# Side-chain changes in an antibody Fv designed against ThiS

The target is ThiS, a small bacterial sulfur-carrier protein of thiamine biosynthesis. The binding site spans the end of a helix, neighboring strands and loops, and the C-terminal tail, and mixes hydrophobic with charged side chains.

Target sequence: MGRLIVANRRGHQVVEWPDTDTDTEEALEQIAIAERIIEEARAHGALISKKVDGQHVLDRAPFDPEAEEYQIVAPIAGG

Starting Fv: VH: QVQLVQSGAEVKKPGSSVKVSCKASGYAFGDYIMHWVRQAPGQGLEWMGDIAIKDDIKDYNQRFKGRVTITADESTSTAYMELSSLRSEDTAVYYCARGQYSYSSYLDIWGQGTLVTVSS VL: DIVMTQTPLSLSVTPGQPASISCRSSQSLINSYGNKNLHWYLQKPGQSPQLLIYEASNRASGVPDRFSGSGSGTDFTLKISRVEAEDVGVYYCMQNAGSHFTFGQGTKLEIK

None of these binders has been made or assayed, and all structures and binding effects are predictions. Binder residues are marked HC (heavy chain) or LC (light chain) and numbered sequentially along each chain, not by an antibody scheme. Each mutant is built on and compared with the baseline, the best design up to that point.

## 1. LC Tyr33Trp

Computationally, the binder carrying LC Tyr33Trp binds far less favorably than the starting baseline. The tyrosine, in CDR-L1, rests against Glu39 and Ala43 of the target helix. With tryptophan, no reliable binding geometry emerges, possibly because the rigid double ring is too broad for this spot. The tyrosine stays.

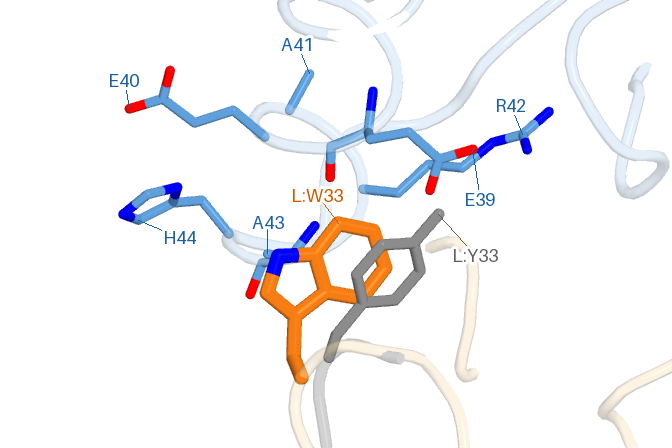
LC Tyr33Trp is laid onto the earlier design's pose, with the old side chain gray, the new one orange and target residues Glu39 to His44 blue. In every panel, a dashed line is a polar contact in that particular model; the text goes by what most predictions agree on, which may be fewer bonds.

## 2. LC Tyr33Arg

With LC Tyr33Arg, predicted binding comes out about equal to the baseline. Arginine gives up the packing on target Glu39 but lies against Ala43 and His44, hydrogen-bonding to His44 and the Ala43 backbone. These new contacts appear only to offset what is lost, and the change is not kept.

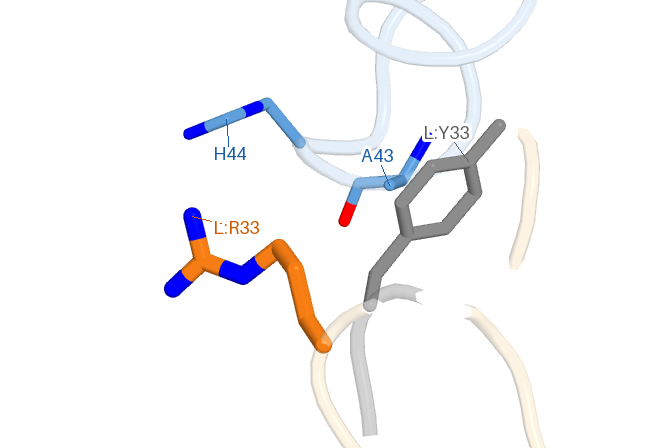
LC Tyr33Arg is shown with target Ala43 and His44, the old binder laid onto the new pose.

## 3. LC Gly98Arg

The binder with LC Gly98Arg is predicted to outbind the baseline. The CDR-L3 glycine only grazes target Arg60, while the new arginine sits near target Arg42. Neighboring positive charges would ordinarily repel, so the contacts do not explain the gain. This mutant becomes the baseline.

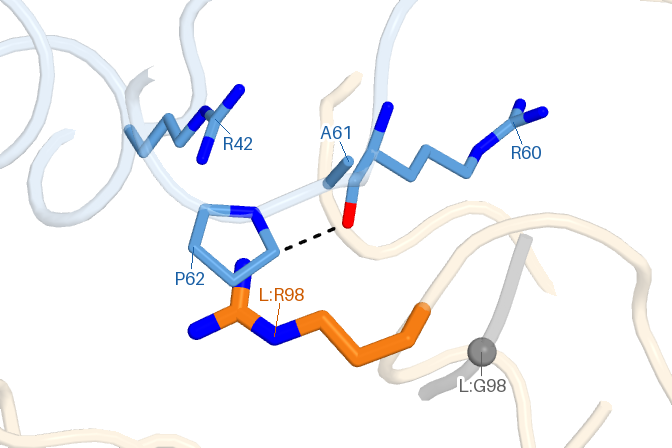
LC Gly98Arg is shown with target Arg42, Arg60, Ala61 and Pro62.

## 4. HC His35Gly

HC His35Gly is expected to make the Fv a looser binder than the baseline. The CDR-H1 histidine has only marginal contact with target Arg60, yet the mutant cannot be placed on ThiS with confidence. Removing the side chain may deprive the surrounding binding loops of support. The histidine is retained.

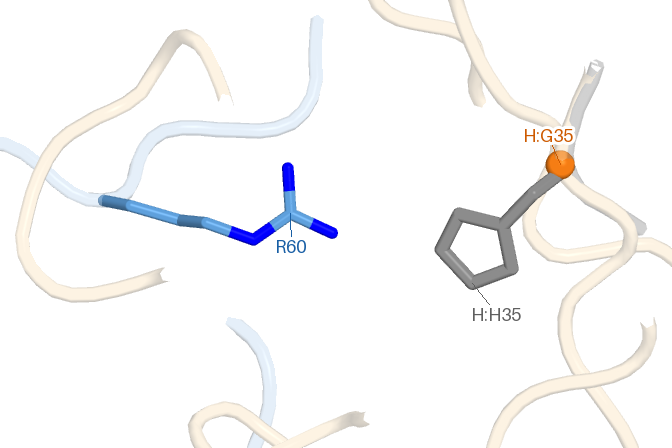
HC His35Gly is shown with target Arg60.

## 5. HC Asp55Glu

In the calculations, the binder carrying HC Asp55Glu compares very unfavorably with the baseline. The CDR-H2 aspartate just brushes target Val73, and with glutamate the binding mode is uncertain. Because the charge is unchanged, the extra methylene is the likely problem, perhaps disturbing the shape of the loop. The change is dropped.

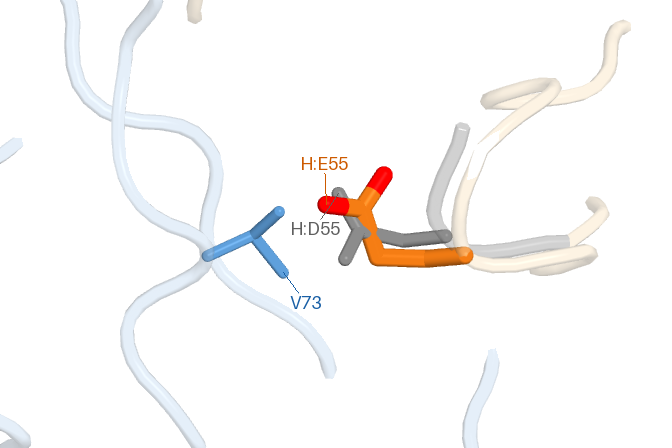
HC Asp55Glu is shown with target Val73.

## 6. HC Tyr103Trp

With HC Tyr103Trp, computed binding comes out far weaker than for the baseline. This CDR-H3 tyrosine lies against target Arg42, Gly45 and Arg60, and shares a main-chain hydrogen bond with Gly45. The mutant has no dependable pose, suggesting that the wider indole does not fit among these residues. The baseline stands.

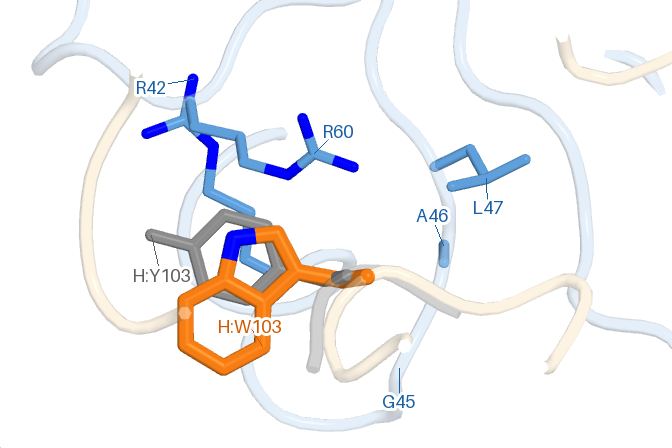
HC Tyr103Trp is shown with target Arg42, Gly45, Ala46, Leu47 and Arg60.

## 7. HC Asp55Val

The binder with HC Asp55Val is predicted to underperform the baseline. A hydrophobic side chain could in principle build on the aspartate's faint contact with target Val73, but no well-defined complex results. Taken with the glutamate mutant, this suggests that the loop favors a short polar residue here. The aspartate remains.

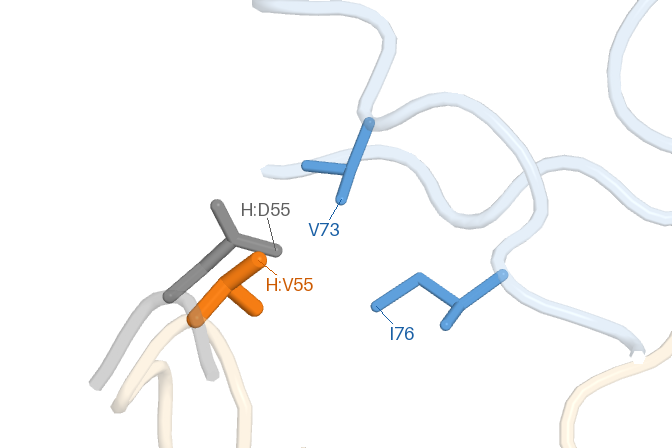
HC Asp55Val is shown with target Val73 and Ile76.

## 8. HC Ala52Leu + LC Arg98Asn

HC Ala52Leu + LC Arg98Asn is expected to give a much looser binder than the baseline. HC Ala52, in CDR-H2, touches target Leu58, and LC Arg98 lies near target Arg42; the mutant's contacts cannot be assigned reliably. Leucine may crowd the interface, and asparagine may forfeit the arginine's benefit, but the effects are not separable. Neither change is kept.

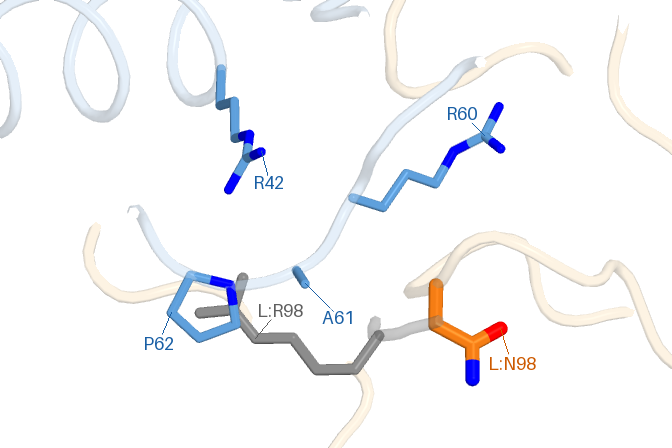
LC Arg98Asn is shown with target Arg42, Arg60, Ala61 and Pro62.

## 9. HC Lys54Leu + HC Tyr103Leu

Computationally, the binder carrying HC Lys54Leu + HC Tyr103Leu binds far less favorably than the baseline. The CDR-H2 lysine rests on target Ile76, and the tyrosine on target Arg42, Gly45 and Arg60. The mutant finds no convincing orientation. Branched leucine may lack the reach or polar end needed at either position, though neither change can be singled out. Both are discarded.

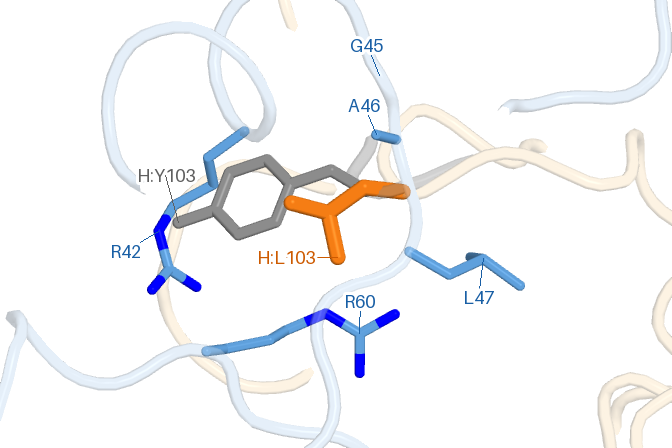
HC Tyr103Leu is shown with target Arg42, Gly45, Ala46, Leu47 and Arg60.

## 10. HC Asp50Glu

With HC Asp50Glu, predicted binding comes out stronger than for the baseline. The longer CDR-H2 acid keeps the salt bridge to target Arg60 and adds packing against target Leu58. Nearby, HC Tyr103 gains a backbone hydrogen bond to target Arg60, while HC Asp59 loses its salt bridge to that residue. The additions seem to outweigh the loss, and the change is carried forward.

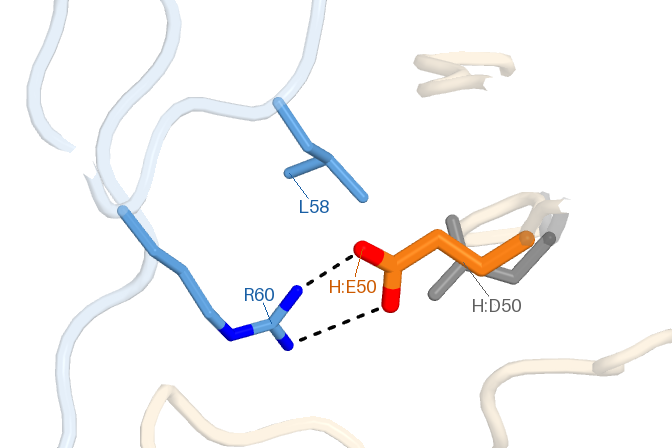
HC Asp50Glu is shown with target Leu58 and Arg60.

## 11. LC Ser99Asn

The binder with LC Ser99Asn roughly matches the baseline in predicted binding. Where the CDR-L3 serine scarcely meets target Arg60, asparagine forms a main-chain hydrogen bond with it. LC Arg98 also gains a salt bridge to target Glu39 but comes close to the like charge of target Arg42. Attraction and repulsion may cancel, and the serine stays.

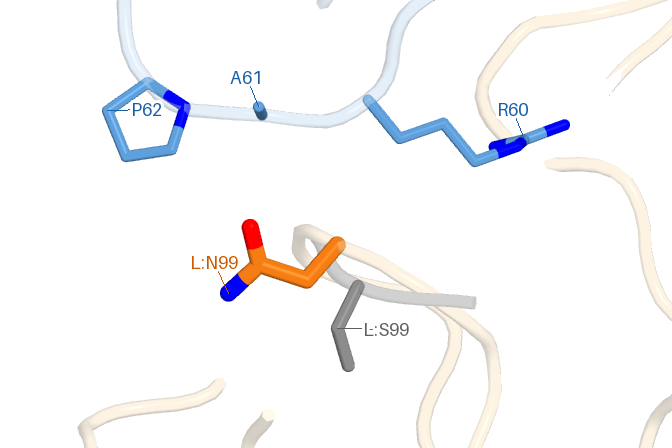
LC Ser99Asn is shown with target Arg60, Ala61 and Pro62.

## 12. HC Ile57Leu

HC Ile57Leu is expected to make the Fv a tighter binder than the baseline. The CDR-H2 isoleucine covers Ser49, Val57 and Leu58 on the target strands. Leucine keeps target Ser49 and Leu58 but exchanges Val57 for His56. As the two side chains are isomers, the gain probably reflects shape, with a branch farther from the backbone fitting this surface better. The mutant becomes the baseline.

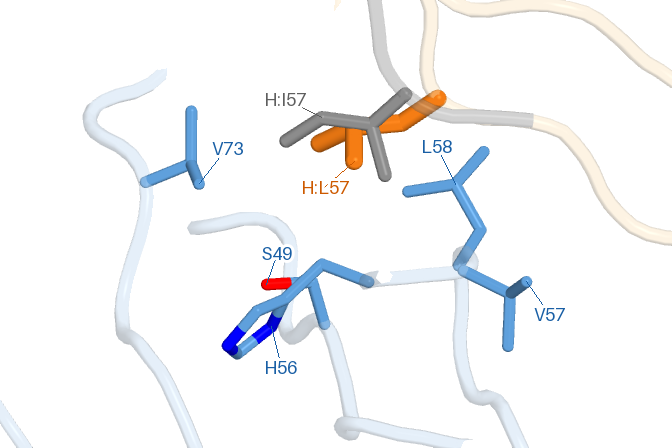
HC Ile57Leu is shown with target Ser49, His56, Val57, Leu58 and Val73.

## 13. HC Glu50Asp + LC Asn37Tyr

In the calculations, the binder carrying HC Glu50Asp + LC Asn37Tyr binds more favorably than the baseline. The restored aspartate holds the salt bridge to target Arg60 but no longer reaches Leu58. In CDR-L1, the asparagine has no persistent target contact, whereas tyrosine lightly touches target Arg42 and Ala43.

Elsewhere, HC Asp59 regains its salt bridge to target Arg60, HC Leu57 picks up target Val57, and LC Asn35 settles against target Ala43. HC Tyr103 loses its backbone hydrogen bond to target Arg60. The new ring may help seat the Fv against the helix, but no mutant isolates its effect. Both changes are carried forward.

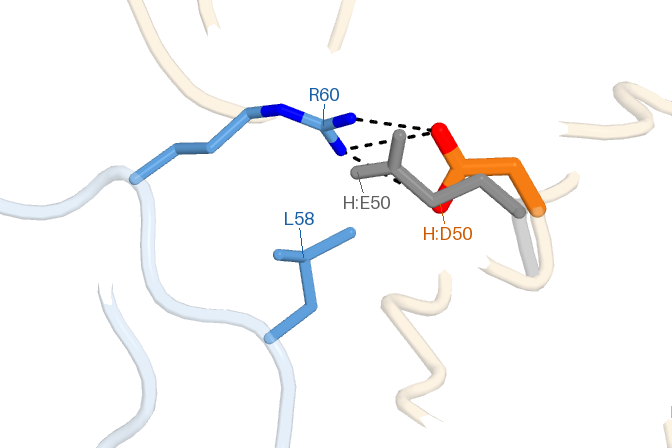
HC Glu50Asp is shown with target Leu58 and Arg60.

## 14. HC Tyr32Arg

With HC Tyr32Arg, computed binding comes out level with the baseline. At the target's tail, the CDR-H1 tyrosine lies on Gly78 and hydrogen-bonds to the Gly79 backbone; arginine reverses those roles. LC Arg98 and LC Ser99 also gain packing on target Pro62 and Arg60, respectively, without evident benefit. The presumably flexible tail seems to accept either side chain, and the tyrosine is retained.

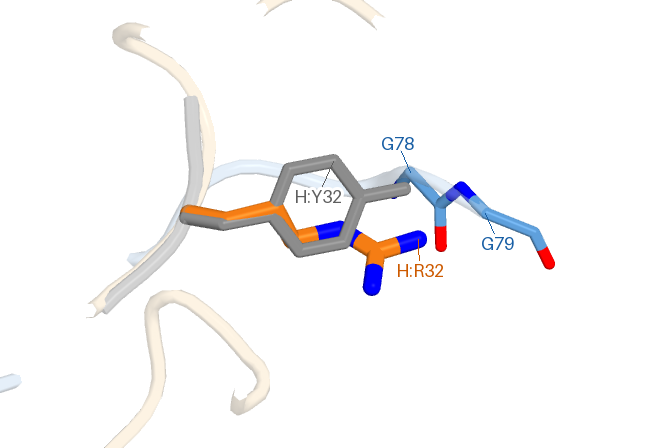
HC Tyr32Arg is shown with target Gly78 and Gly79.

## 15. HC Tyr103Lys

The binder with HC Tyr103Lys is predicted to roughly match the baseline. Lysine preserves the packing on target Arg42 and the main-chain hydrogen bond to Gly45, and lies against Gly45 in place of Arg60. LC Asn35 loses its packing on target Ala43. A long, slender side chain can apparently stand in for the ring, but the change is not adopted.

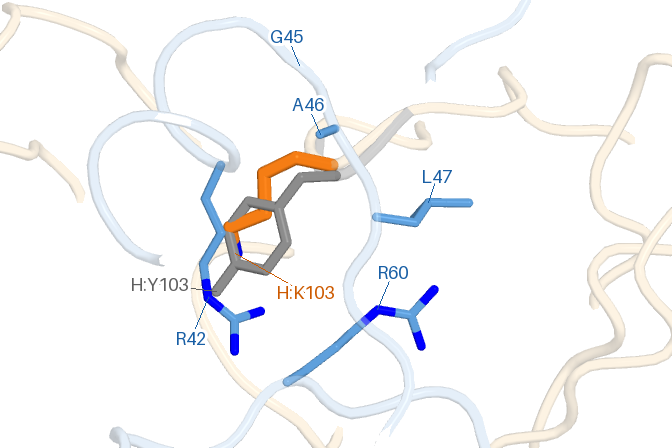
HC Tyr103Lys is shown with target Arg42, Gly45, Ala46, Leu47 and Arg60.

## 16. LC Ser99Asn

On the current baseline, LC Ser99Asn is expected to make binding neither tighter nor looser. The serine now makes the main-chain hydrogen bond with target Arg60 itself, and asparagine simply preserves it. That bond uses no side-chain atoms, which may explain the indifference. The baseline is unchanged.

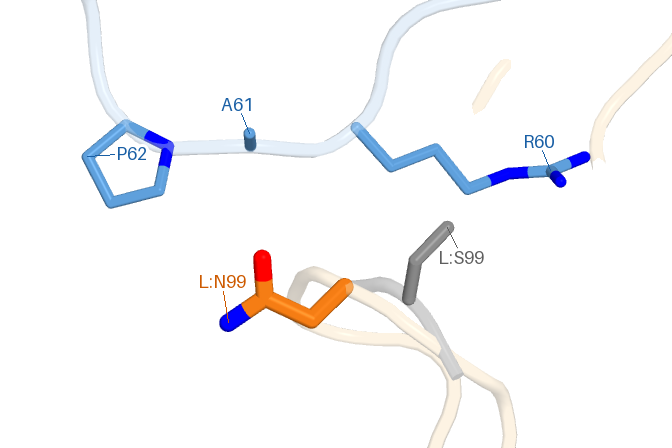
LC Ser99Asn is shown beside target Arg60, Ala61 and Pro62.

## 17. HC Lys54Arg

Computationally, the binder carrying HC Lys54Arg binds comparably to the baseline. Both residues lean on target Ile76, probably through their aliphatic stems, so the form of the charged tip seems to matter little. HC Tyr32 loses its packing on target Gly78 at no clear cost. The lysine stays.

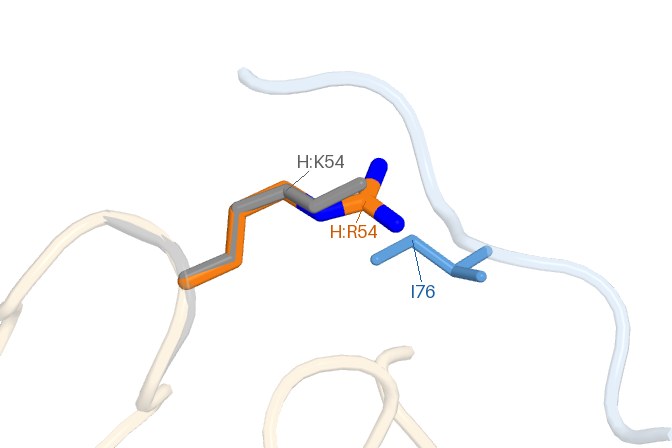
HC Lys54Arg is shown with target Ile76.

## 18. LC Tyr33Leu

With LC Tyr33Leu, predicted binding comes out about equal to the baseline. The tyrosine now contacts target Glu40 and Ala43, whereas leucine contacts Ala43 and His44. LC Asn31 replaces LC Asn35 in packing against target Ala43, and HC Tyr103 gains packing on target Gly45. The helix appears not to require an aromatic partner here, and the change is not kept.

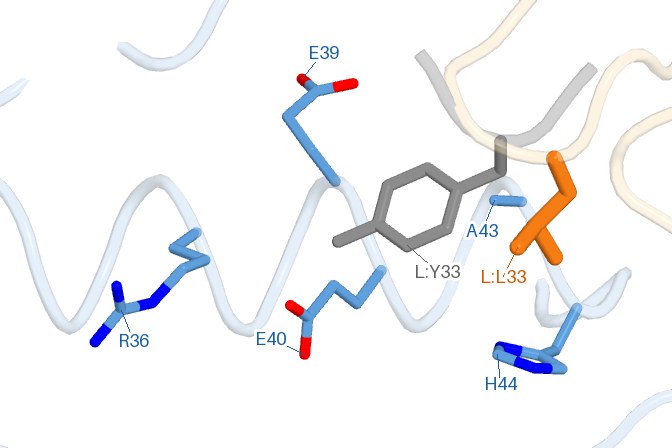
LC Tyr33Leu is shown with target Arg36, Glu39, Glu40, Ala43 and His44.

## Final design

Mutant 13 is the best of the series and is predicted to bind far better than the starting Fv. It differs from the start by HC Ile57Leu + LC Asn37Tyr + LC Gly98Arg, with HC position 50 back at aspartate, and its interface is modelled with confidence.

Final Fv: VH: QVQLVQSGAEVKKPGSSVKVSCKASGYAFGDYIMHWVRQAPGQGLEWMGDIAIKDDLKDYNQRFKGRVTITADESTSTAYMELSSLRSEDTAVYYCARGQYSYSSYLDIWGQGTLVTVSS VL: DIVMTQTPLSLSVTPGQPASISCRSSQSLINSYGNKYLHWYLQKPGQSPQLLIYEASNRASGVPDRFSGSGSGTDFTLKISRVEAEDVGVYYCMQNARSHFTFGQGTKLEIK

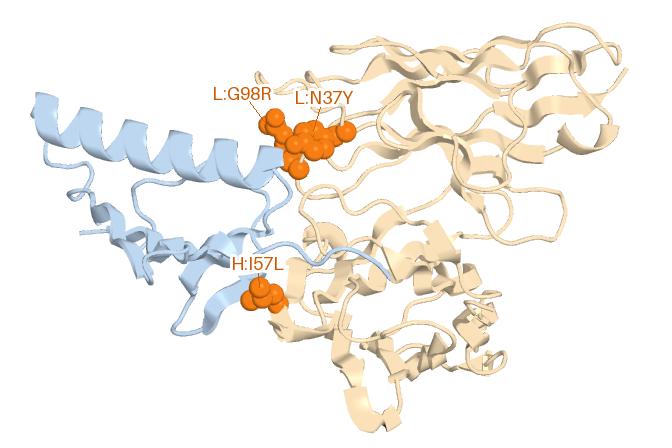
The final complex is shown with ThiS pale blue, the binder pale orange and the side chains that differ from the start as orange spheres.

## What ThiS wants from a binder

The predictions favor a binder that surrounds target Arg60 with acids and aromatic rings. HC Asp50 and HC Asp59 supply salt bridges, HC Tyr103 and LC Phe101 supply packing, and LC Ser99 bonds to its backbone. Either acid can serve at HC position 50: glutamate is favored as a single change, while the best design pairs aspartate with LC Tyr37. Arginine is preferred to glycine at LC position 98, for reasons the contacts leave open.

The target strands and tail are best met with hydrophobic packing and main-chain hydrogen bonds. Leucine is favored over isoleucine at HC position 57, beside the bond from HC Lys58 to target Leu58. HC Ile33 and HC Tyr101 cover target Leu47, while HC Asp31, HC Tyr101 and a lysine or arginine at HC position 54 meet target Ile76.

Other positions allow alternatives without predicted gain: arginine or leucine at LC 33, arginine at HC 32, lysine at HC 103 and asparagine at LC 99. The predictions disfavor tryptophan at LC 33 or HC 103, as well as the pairs HC Ala52Leu + LC Arg98Asn and HC Lys54Leu + HC Tyr103Leu. They also favor keeping HC His35 and HC Asp55, where every replacement tried is costly even though these residues make little contact with ThiS.